Mutations in a minibinder against a universal stress protein

The target was a universal stress protein from Gammaproteobacteria.

Target sequence: MHIMVAYDNSTNAKQALQKTLQMFGELKPKITLISVIEDVLGSSGVNEEEYLAFKHDFSEAVREEAQTLNELGVNTEVMIAVGDPRKMILQAVKSKSPDLLVIARHSEKADSNIIGKTLDAWVEEFNFMTFGSVSSFLTRRAPCPVLIQSCQ

Starting minibinder sequence: NSENSAKVLKLEVSIDPERGGRLTIHIILEGATRRLINEAVRDVWRVITELKKGRASVLVTFRISKVNGRTIVDIDIHPPSKEEARRAEEEERQ

Modelled complex:
């Protein structure tokens, strides 16, 4: 059995991965972590060297999670893409033909009053809305079952 | 302090024209530490970054395994989708 997990190093993604292993662990699945780095960082004034360092550091964090799982006997590989999360996850699914795609749902409520929010609050709201677009797209387009893992 | 026994035993780079030019990097390391592996992958990220400049997206698979005390790093850089490749060709003809 092969399970692909969309993984962005967030607490919700880590919880979704752990719940996936609890649910399907007796099937001894192969795990592929698919992580997407969006191209939006350049628009914030980030120079090319900083963007390279971010890609490397993010990649290292995902590979370290995979290494931890492999040390526990869970066969785990990593896919990393740079581009549009919707298209890149779909391409990864088509390339690997997993039996299941797991996507973590952000369980934090969007703040309905966004006036006066700090920059960090705006980043959280943007990530929440972007992830909803990804899950909606993939449930319609993915050629495999999609599990949206609720993390409360 | 350097690890004098750690070294690259093999580095192979290949391009598969039948799969639209998928780039495969196969590295065999002896005595590899986490640091050496991360340094090698950092150099690959420089290559990936250059490839991305000519593409709308990049997709990469990393597999790292240990066999008989050696570390094997396999990196596949997937080719562009057919739609992305066609669009890039049209832009080059301008």
């Amino acid at each position: 059995m092969h399970i692909m997990v969309a993984y962005d190093n967030s607490t919700n993604a880590k919880q979704a991965l752990q719940k996936t292993l609890q649910m399907f662990g007796e099937l001894k699945p192969k795990i592929t972590l698919i992580s997407v780095i969006e191209d939006v960082l350049g628009s914030s004034g980030v120079n090319e060297e900083e963007y390279l360092a971010f890609k490397h550091d993010f990649s290292e964090a995902v590979r370290e999670e995979a290494q931890t799982l492999n040390e526990l006997g869970v066969n785990t590989e990593v896919m990393i893409a740079v581009g549009d999360p919707r298209k890149m996850i779909l391409q990864a699914v088509k390339s690997k033909s997993p039996d299941l795609l797991v996507i973590a749902r952000h369980s934090e409520k969007a703040d309905s009053n966004i006036i006066g929010k700090t920059l960090d609050a705006w980043v959280e709201e943007f990530n929440f809305m972007t992830f909803g677009s990804v899950s909606s797209f993939l449930t319609r387009r993915a050629p495999c079952p999609v599990l949206i893992q609720s993390c409360q | 302090n350097s690890e004098n026994s750690a070294k690259v035993l093999k580095l192979e780079v290949s391009i598969d024209p039948e799969r639209g030019g998928r780039l495969t990097i196969h590295i065999i390391l002896e005595g590899a530490t986490r640091r050496l592996i991360n340094e090698a992958v950092r150099d690959v990220w420089r290559v990936i970054t250059e490839l991305k400049k000519g593409r709308a997206s990049v997709l990469v698979t990393f597999r790292i395994s240990k066999v008989n005390g050696r570390t094997i790093v396999d990196i596949d850089i997937h080719p562009p989708s057919k739609e992305e490749a066609r669009r890039a060709e049209e832009e080059e003809r301008q």

All structures and outcomes described here were computed rather than measured, and real binding may differ.

The first mutant combined A32P and V60I. Binder loop residue Ala32 had no persistent target contact, while Val60, in strand 3, formed a backbone hydrogen bond with target Ile80. The predicted affinity trailed that of the starting sequence, which remained the working design. No reliable bound arrangement emerged. Proline may have restricted the loop unfavorably, although it was not tested alone.

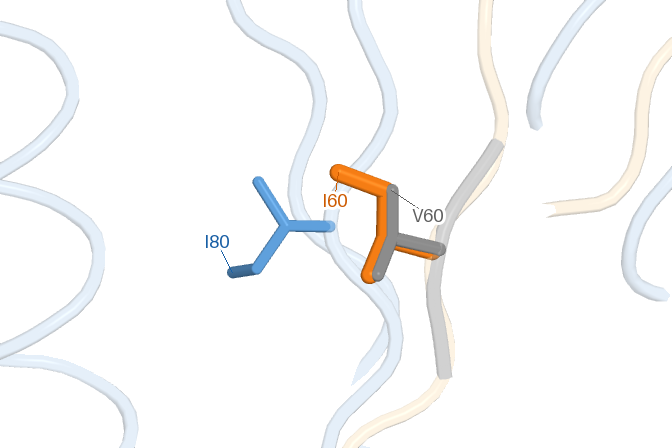
V60I beside target Ile80, with the old side chain in gray, the new one in orange and the target in blue. These views use one predicted model apiece and draw its polar contacts as dashes; the text follows the consensus of the predictions, so the two can differ.

W45H and R46L altered binder helix 1. Trp45 had rested against target Lys55, His56, Ser59, Ile80 and Val82 and hydrogen-bonded to Ser59; Arg46 had formed a salt bridge with target Glu49 and touched Leu52. The expected effect on affinity was strongly detrimental, and both were discarded. The binder could not be placed with confidence, plausibly because histidine covers less surface than tryptophan and leucine cannot pair with glutamate.

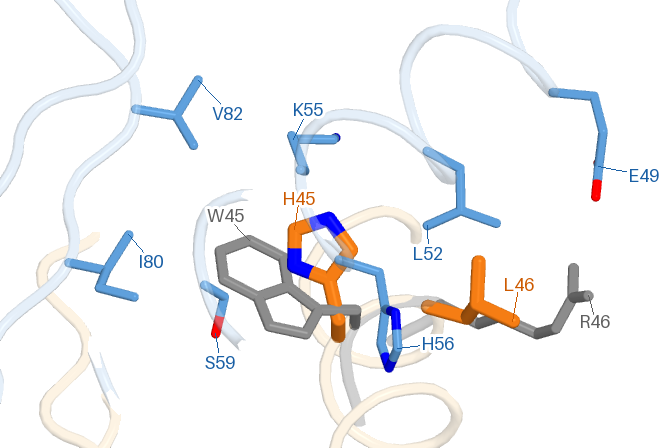
W45H and R46L overlaid on the working design's pose, with target Glu49, Leu52, Lys55, His56, Ser59, Ile80 and Val82.

K53R changed a binder loop lysine that paired with target Glu48, and T71H changed a strand 4 residue with no lasting target contact. When introduced together, they greatly impaired predicted binding and were dropped. The binding mode became uncertain. Arginine retains the positive charge, so the earlier contacts offered no simple explanation.

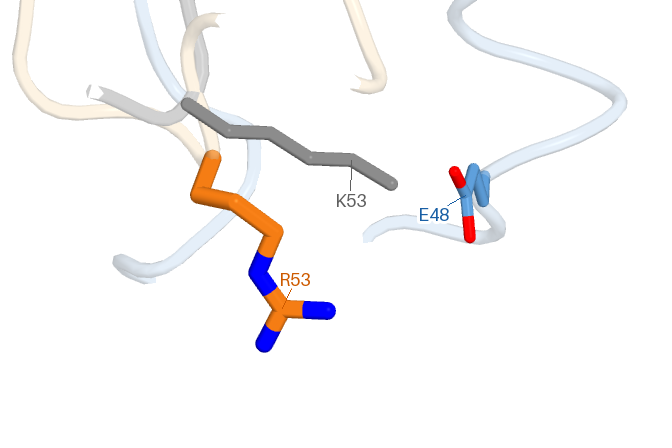
K53R beside target Glu48.

V41L enlarged a binder helix 1 residue that lay against target Arg63. The computed affinity fell far below that of the working design, and valine was retained. No well-defined complex was obtained. Because this mutation stood alone and preserved hydrophobicity, the result suggested that the site had little room for a longer, differently branched side chain.

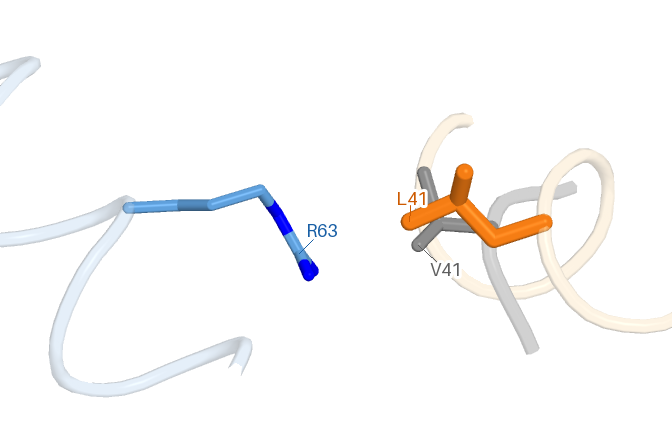
V41L overlaid on the working design's pose, with target Arg63.

The next mutant carried R46K and L59Y. Binder Arg46 had contacted target Glu49 and Leu52, and Leu59, in strand 3, had touched target Met79, Ala81 and Gln91. The modelled effect on affinity was detrimental, and neither was kept. Lys46 lost the salt bridge and only grazed Leu52. Tyr59 met target Met79, Ala81, Met88 and Ala92, hydrogen-bonding to Gln91 and the backbone of Met88 and Ala92. Binder Val58 gained packing against target Val82, but binder Thr61 and His78 lost contact with Met79. The added contacts apparently did not offset the losses.

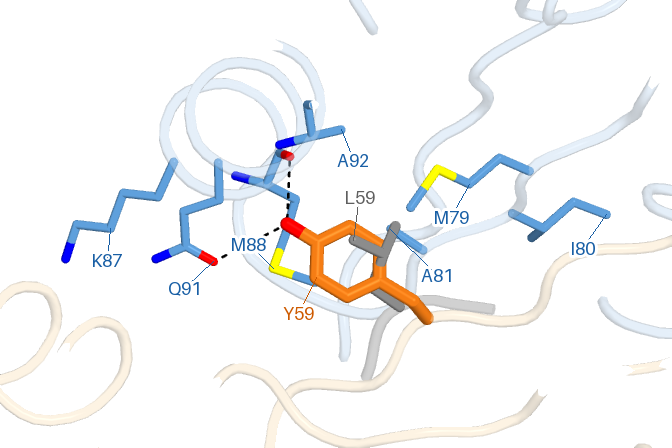
L59Y among target Met79, Ile80, Ala81, Lys87, Met88, Gln91 and Ala92.

N38Q was paired with K53Q. Binder Asn38, in helix 1, had hydrogen-bonded to target His56, Glu60 and Arg63, and binder Lys53 had paired with target Glu48. In this binder, the mutations were predicted to impair binding severely and were set aside. The complex was poorly defined. The longer amide may have misaligned the hydrogen bonds at position 38, while a neutral residue at 53 could not sustain a salt bridge.

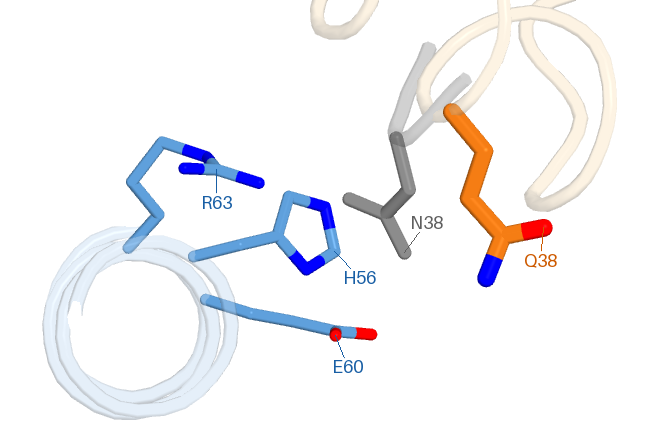
N38Q overlaid on the working design's pose, with target His56, Glu60 and Arg63.

T61Y and F62I changed neighbors in binder strand 3. Thr61 had touched target Met79, while Phe62 had lain against target Arg63 and Ile80 and shared a backbone hydrogen bond with Val78. The affinity predicted for the pair trailed that of the working design by a wide margin, and both were rejected. No dependable placement was found. Crowding at 61, loss of the aromatic ring at 62, or both could have disturbed the strand pairing.

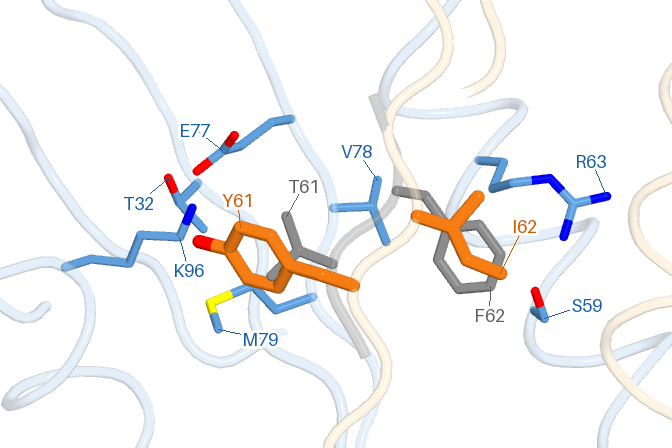
T61Y and F62I overlaid on the working design's pose, near target Ser59, Arg63, Glu77, Val78 and Met79.

F62W enlarged the binder ring beside target Arg63 and Ile80, and H78T replaced a strand 4 histidine that touched target Met79. The computed effect on affinity was highly detrimental, leaving the working design unchanged. The new contacts could not be assigned reliably. Tryptophan may have been too bulky, though removal of the histidine could also have mattered.

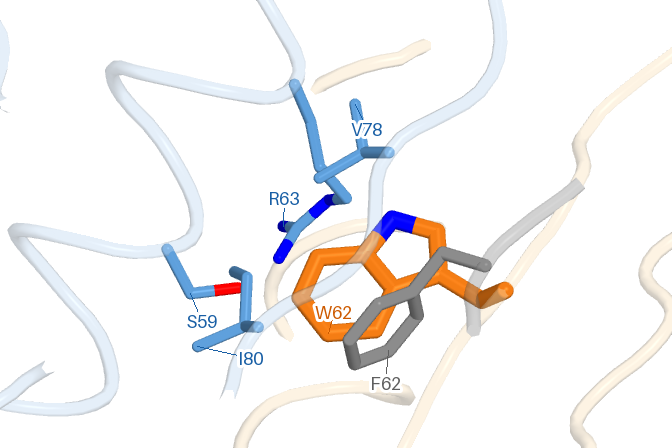
F62W overlaid on the working design's pose, with target Ser59, Arg63, Val78 and Ile80.

R42E reversed the charge of a binder helix 1 residue resting on target His56, and F62M replaced the ring against target Arg63 and Ile80 with a flexible chain. Together they sharply weakened modelled binding and were not retained. The binder's position was again unresolved. The results with isoleucine, tryptophan and methionine were consistent with a preference for phenylalanine at 62, but each had been accompanied by another mutation.

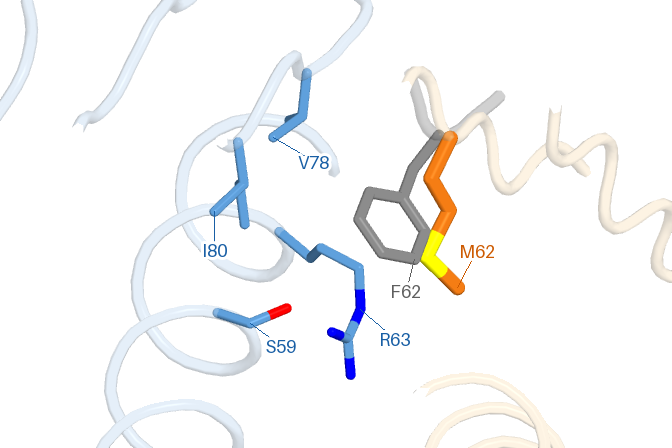
F62M overlaid on the working design's pose, with target Ser59, Arg63, Val78 and Ile80.

I72V and P80F altered binder strand 4 residues that had no consistent target contact. The predicted affinity exceeded that of the working design, and both were carried forward. Val72 still did not engage the target, whereas Phe80 lay against target Met88 and Gln91. Binder Glu89 gained a salt bridge with target Lys87, while binder Leu59 and His78 lost contact with target Gln91 and Met79, respectively. The new aromatic packing was a plausible source of the gain, but was not separated from I72V.

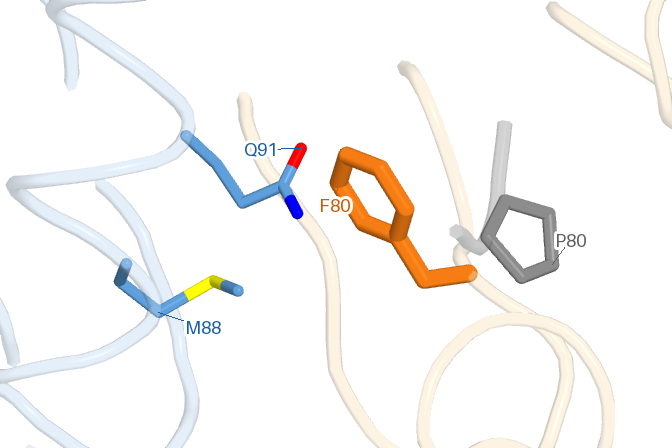
P80F beside target Met88 and Gln91.

T61I removed the hydroxyl from a binder strand 3 residue that touched target Met79. The expected effect on affinity was strongly detrimental, so threonine stayed. Ile61 still met Met79, but packing was lost between binder Arg34 and target Gln67 and between binder Phe80 and target Met88. As with tyrosine earlier, a larger, less polar residue here may have altered how the binder sat.

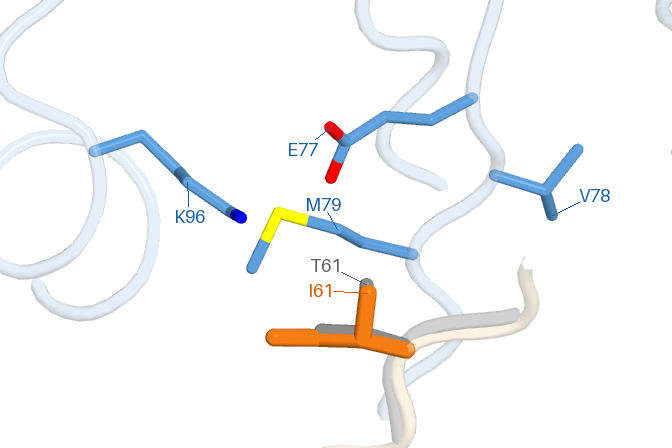
T61I with target Glu77, Val78, Met79 and Lys96.

E89F replaced the binder helix 2 glutamate that lay along target Lys87 and formed a salt bridge with it. When introduced, it greatly impaired predicted binding and was discarded. No convincing complex resulted. An uncharged ring cannot complement lysine, which suggested that the charge pair helped to position this helix.

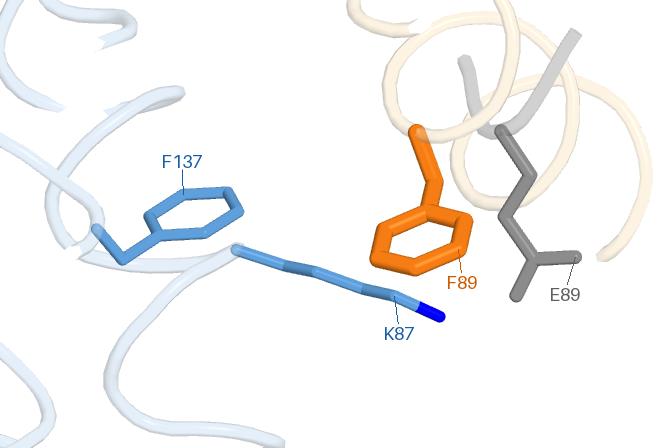
E89F with target Lys87 and Phe137.

I64S placed a small polar residue in binder strand 3, where isoleucine had made no sustained target contact. The computed affinity surpassed that of the working design, and the mutation was adopted. Ser64 made no sustained contact either, and the interface contacts did not explain the gain.

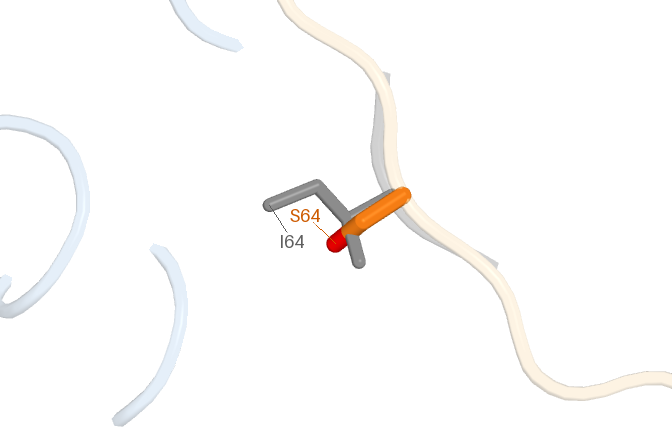
I64S, with no target residue near enough to be drawn.

T49S was combined with V60I. Binder Thr49, in helix 1, had hydrogen-bonded to target Lys55, and the backbone of binder Val60 had paired with target Ile80. The predicted effect on affinity was beneficial, and both entered the working design. Both hydrogen bonds persisted, and binder Lys52 lost its packing against target Asp39, so the contacts gave no clear reason. The tolerance of Ile60 here pointed toward A32P as the liability in the first mutant, although the surrounding sequence had since changed.

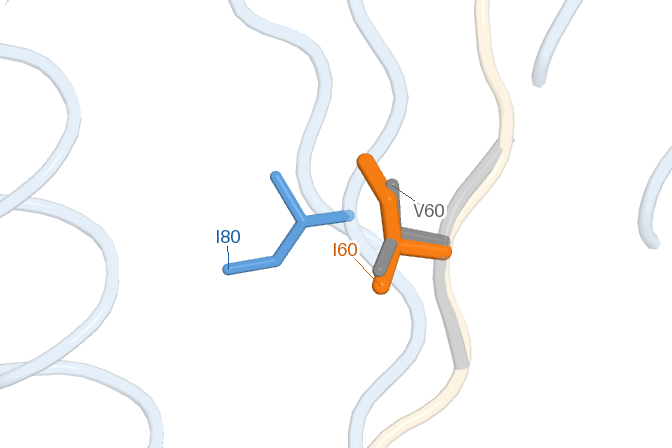
V60I beside target Ile80.

V58Y introduced a large aromatic residue into binder strand 3, where valine shared a backbone hydrogen bond with target Val82. The mutation severely impaired modelled binding and was not kept. The backbone bond survived, but binder Ser49 lost its hydrogen bond to target Lys55, and binder Lys52 lost both its salt bridge with target Asp39 and its contact with Val82. The ring may have displaced this end of helix 1.

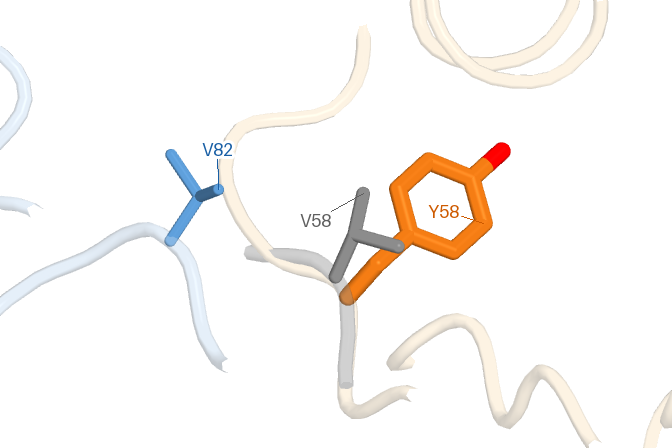
V58Y beside target Val82.

L59R changed the binder leucine that by then rested on target Met79, Ala81 and Met88. The expected affinity lagged far behind that of the working design, and leucine remained. No trustworthy binding mode was found. A charge was probably costly on this nonpolar patch, and the earlier tyrosine mutant was also consistent with a preference for a moderately sized aliphatic residue.

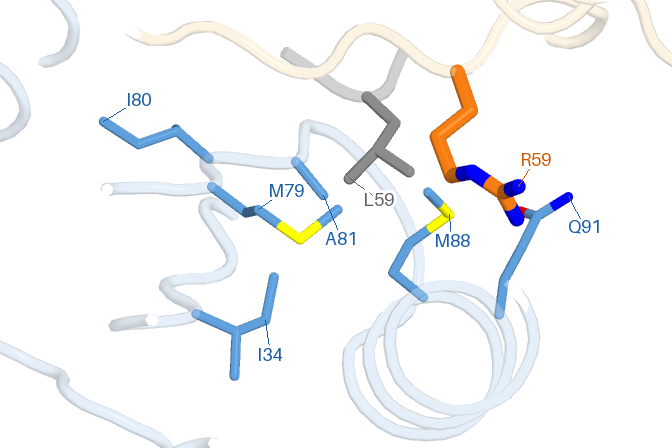
L59R overlaid on the working design's pose, with target Ile34, Met79, Ile80, Ala81, Met88 and Gln91.

The best design overall carried T49S, V60I, I64S, I72V and P80F. Its interface was modelled with confidence, and its predicted binding was far better than that of the starting design.

Final sequence: NSENSAKVLKLEVSIDPERGGRLTIHIILEGATRRLINEAVRDVWRVISELKKGRASVLITFRSSKVNGRTVVDIDIHPFSKEEARRAEEEERQ

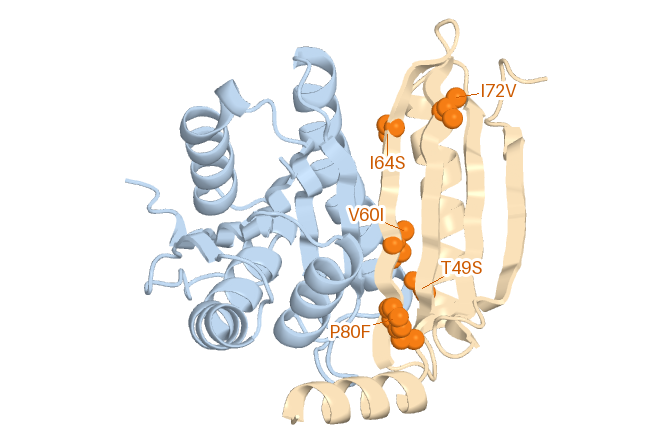
The whole final complex, with the target in pale blue, the binder in pale orange and side chains that differ from the start as orange spheres.

Taken together, the predictions favored a binder strand that paired through the backbone of positions 58, 60 and 62 with target Val82, Ile80 and Val78. The preferred side chains were a compact valine at 58, leucine at 59 for the methionine-rich patch, a small threonine at 61 and probably phenylalanine at 62, with valine or isoleucine accepted at 60. Binder helix 1 supplied a second surface, with valine at 41, a broad tryptophan at 45, and hydrogen-bonding asparagine at 38 and serine or threonine at 49. Around these, binder Lys52, Lys53, Arg63, Glu89 and Glu92 complemented target Asp39, Glu48, Glu77, Lys87 and Arg141, respectively, and binder Phe80 lay against target Gln91.

The predictions most directly disfavored extra bulk at binder positions 41, 58 and 61, arginine at 59, and an aromatic residue in place of the acid at 89. Support for keeping Asn38, Trp45, Arg46, Lys53, Phe62 and Phe80, and for avoiding proline at 32, came from paired mutations and was less certain. The predicted gain from serine at 64 suggested that positions outside the contact surface were also worth varying.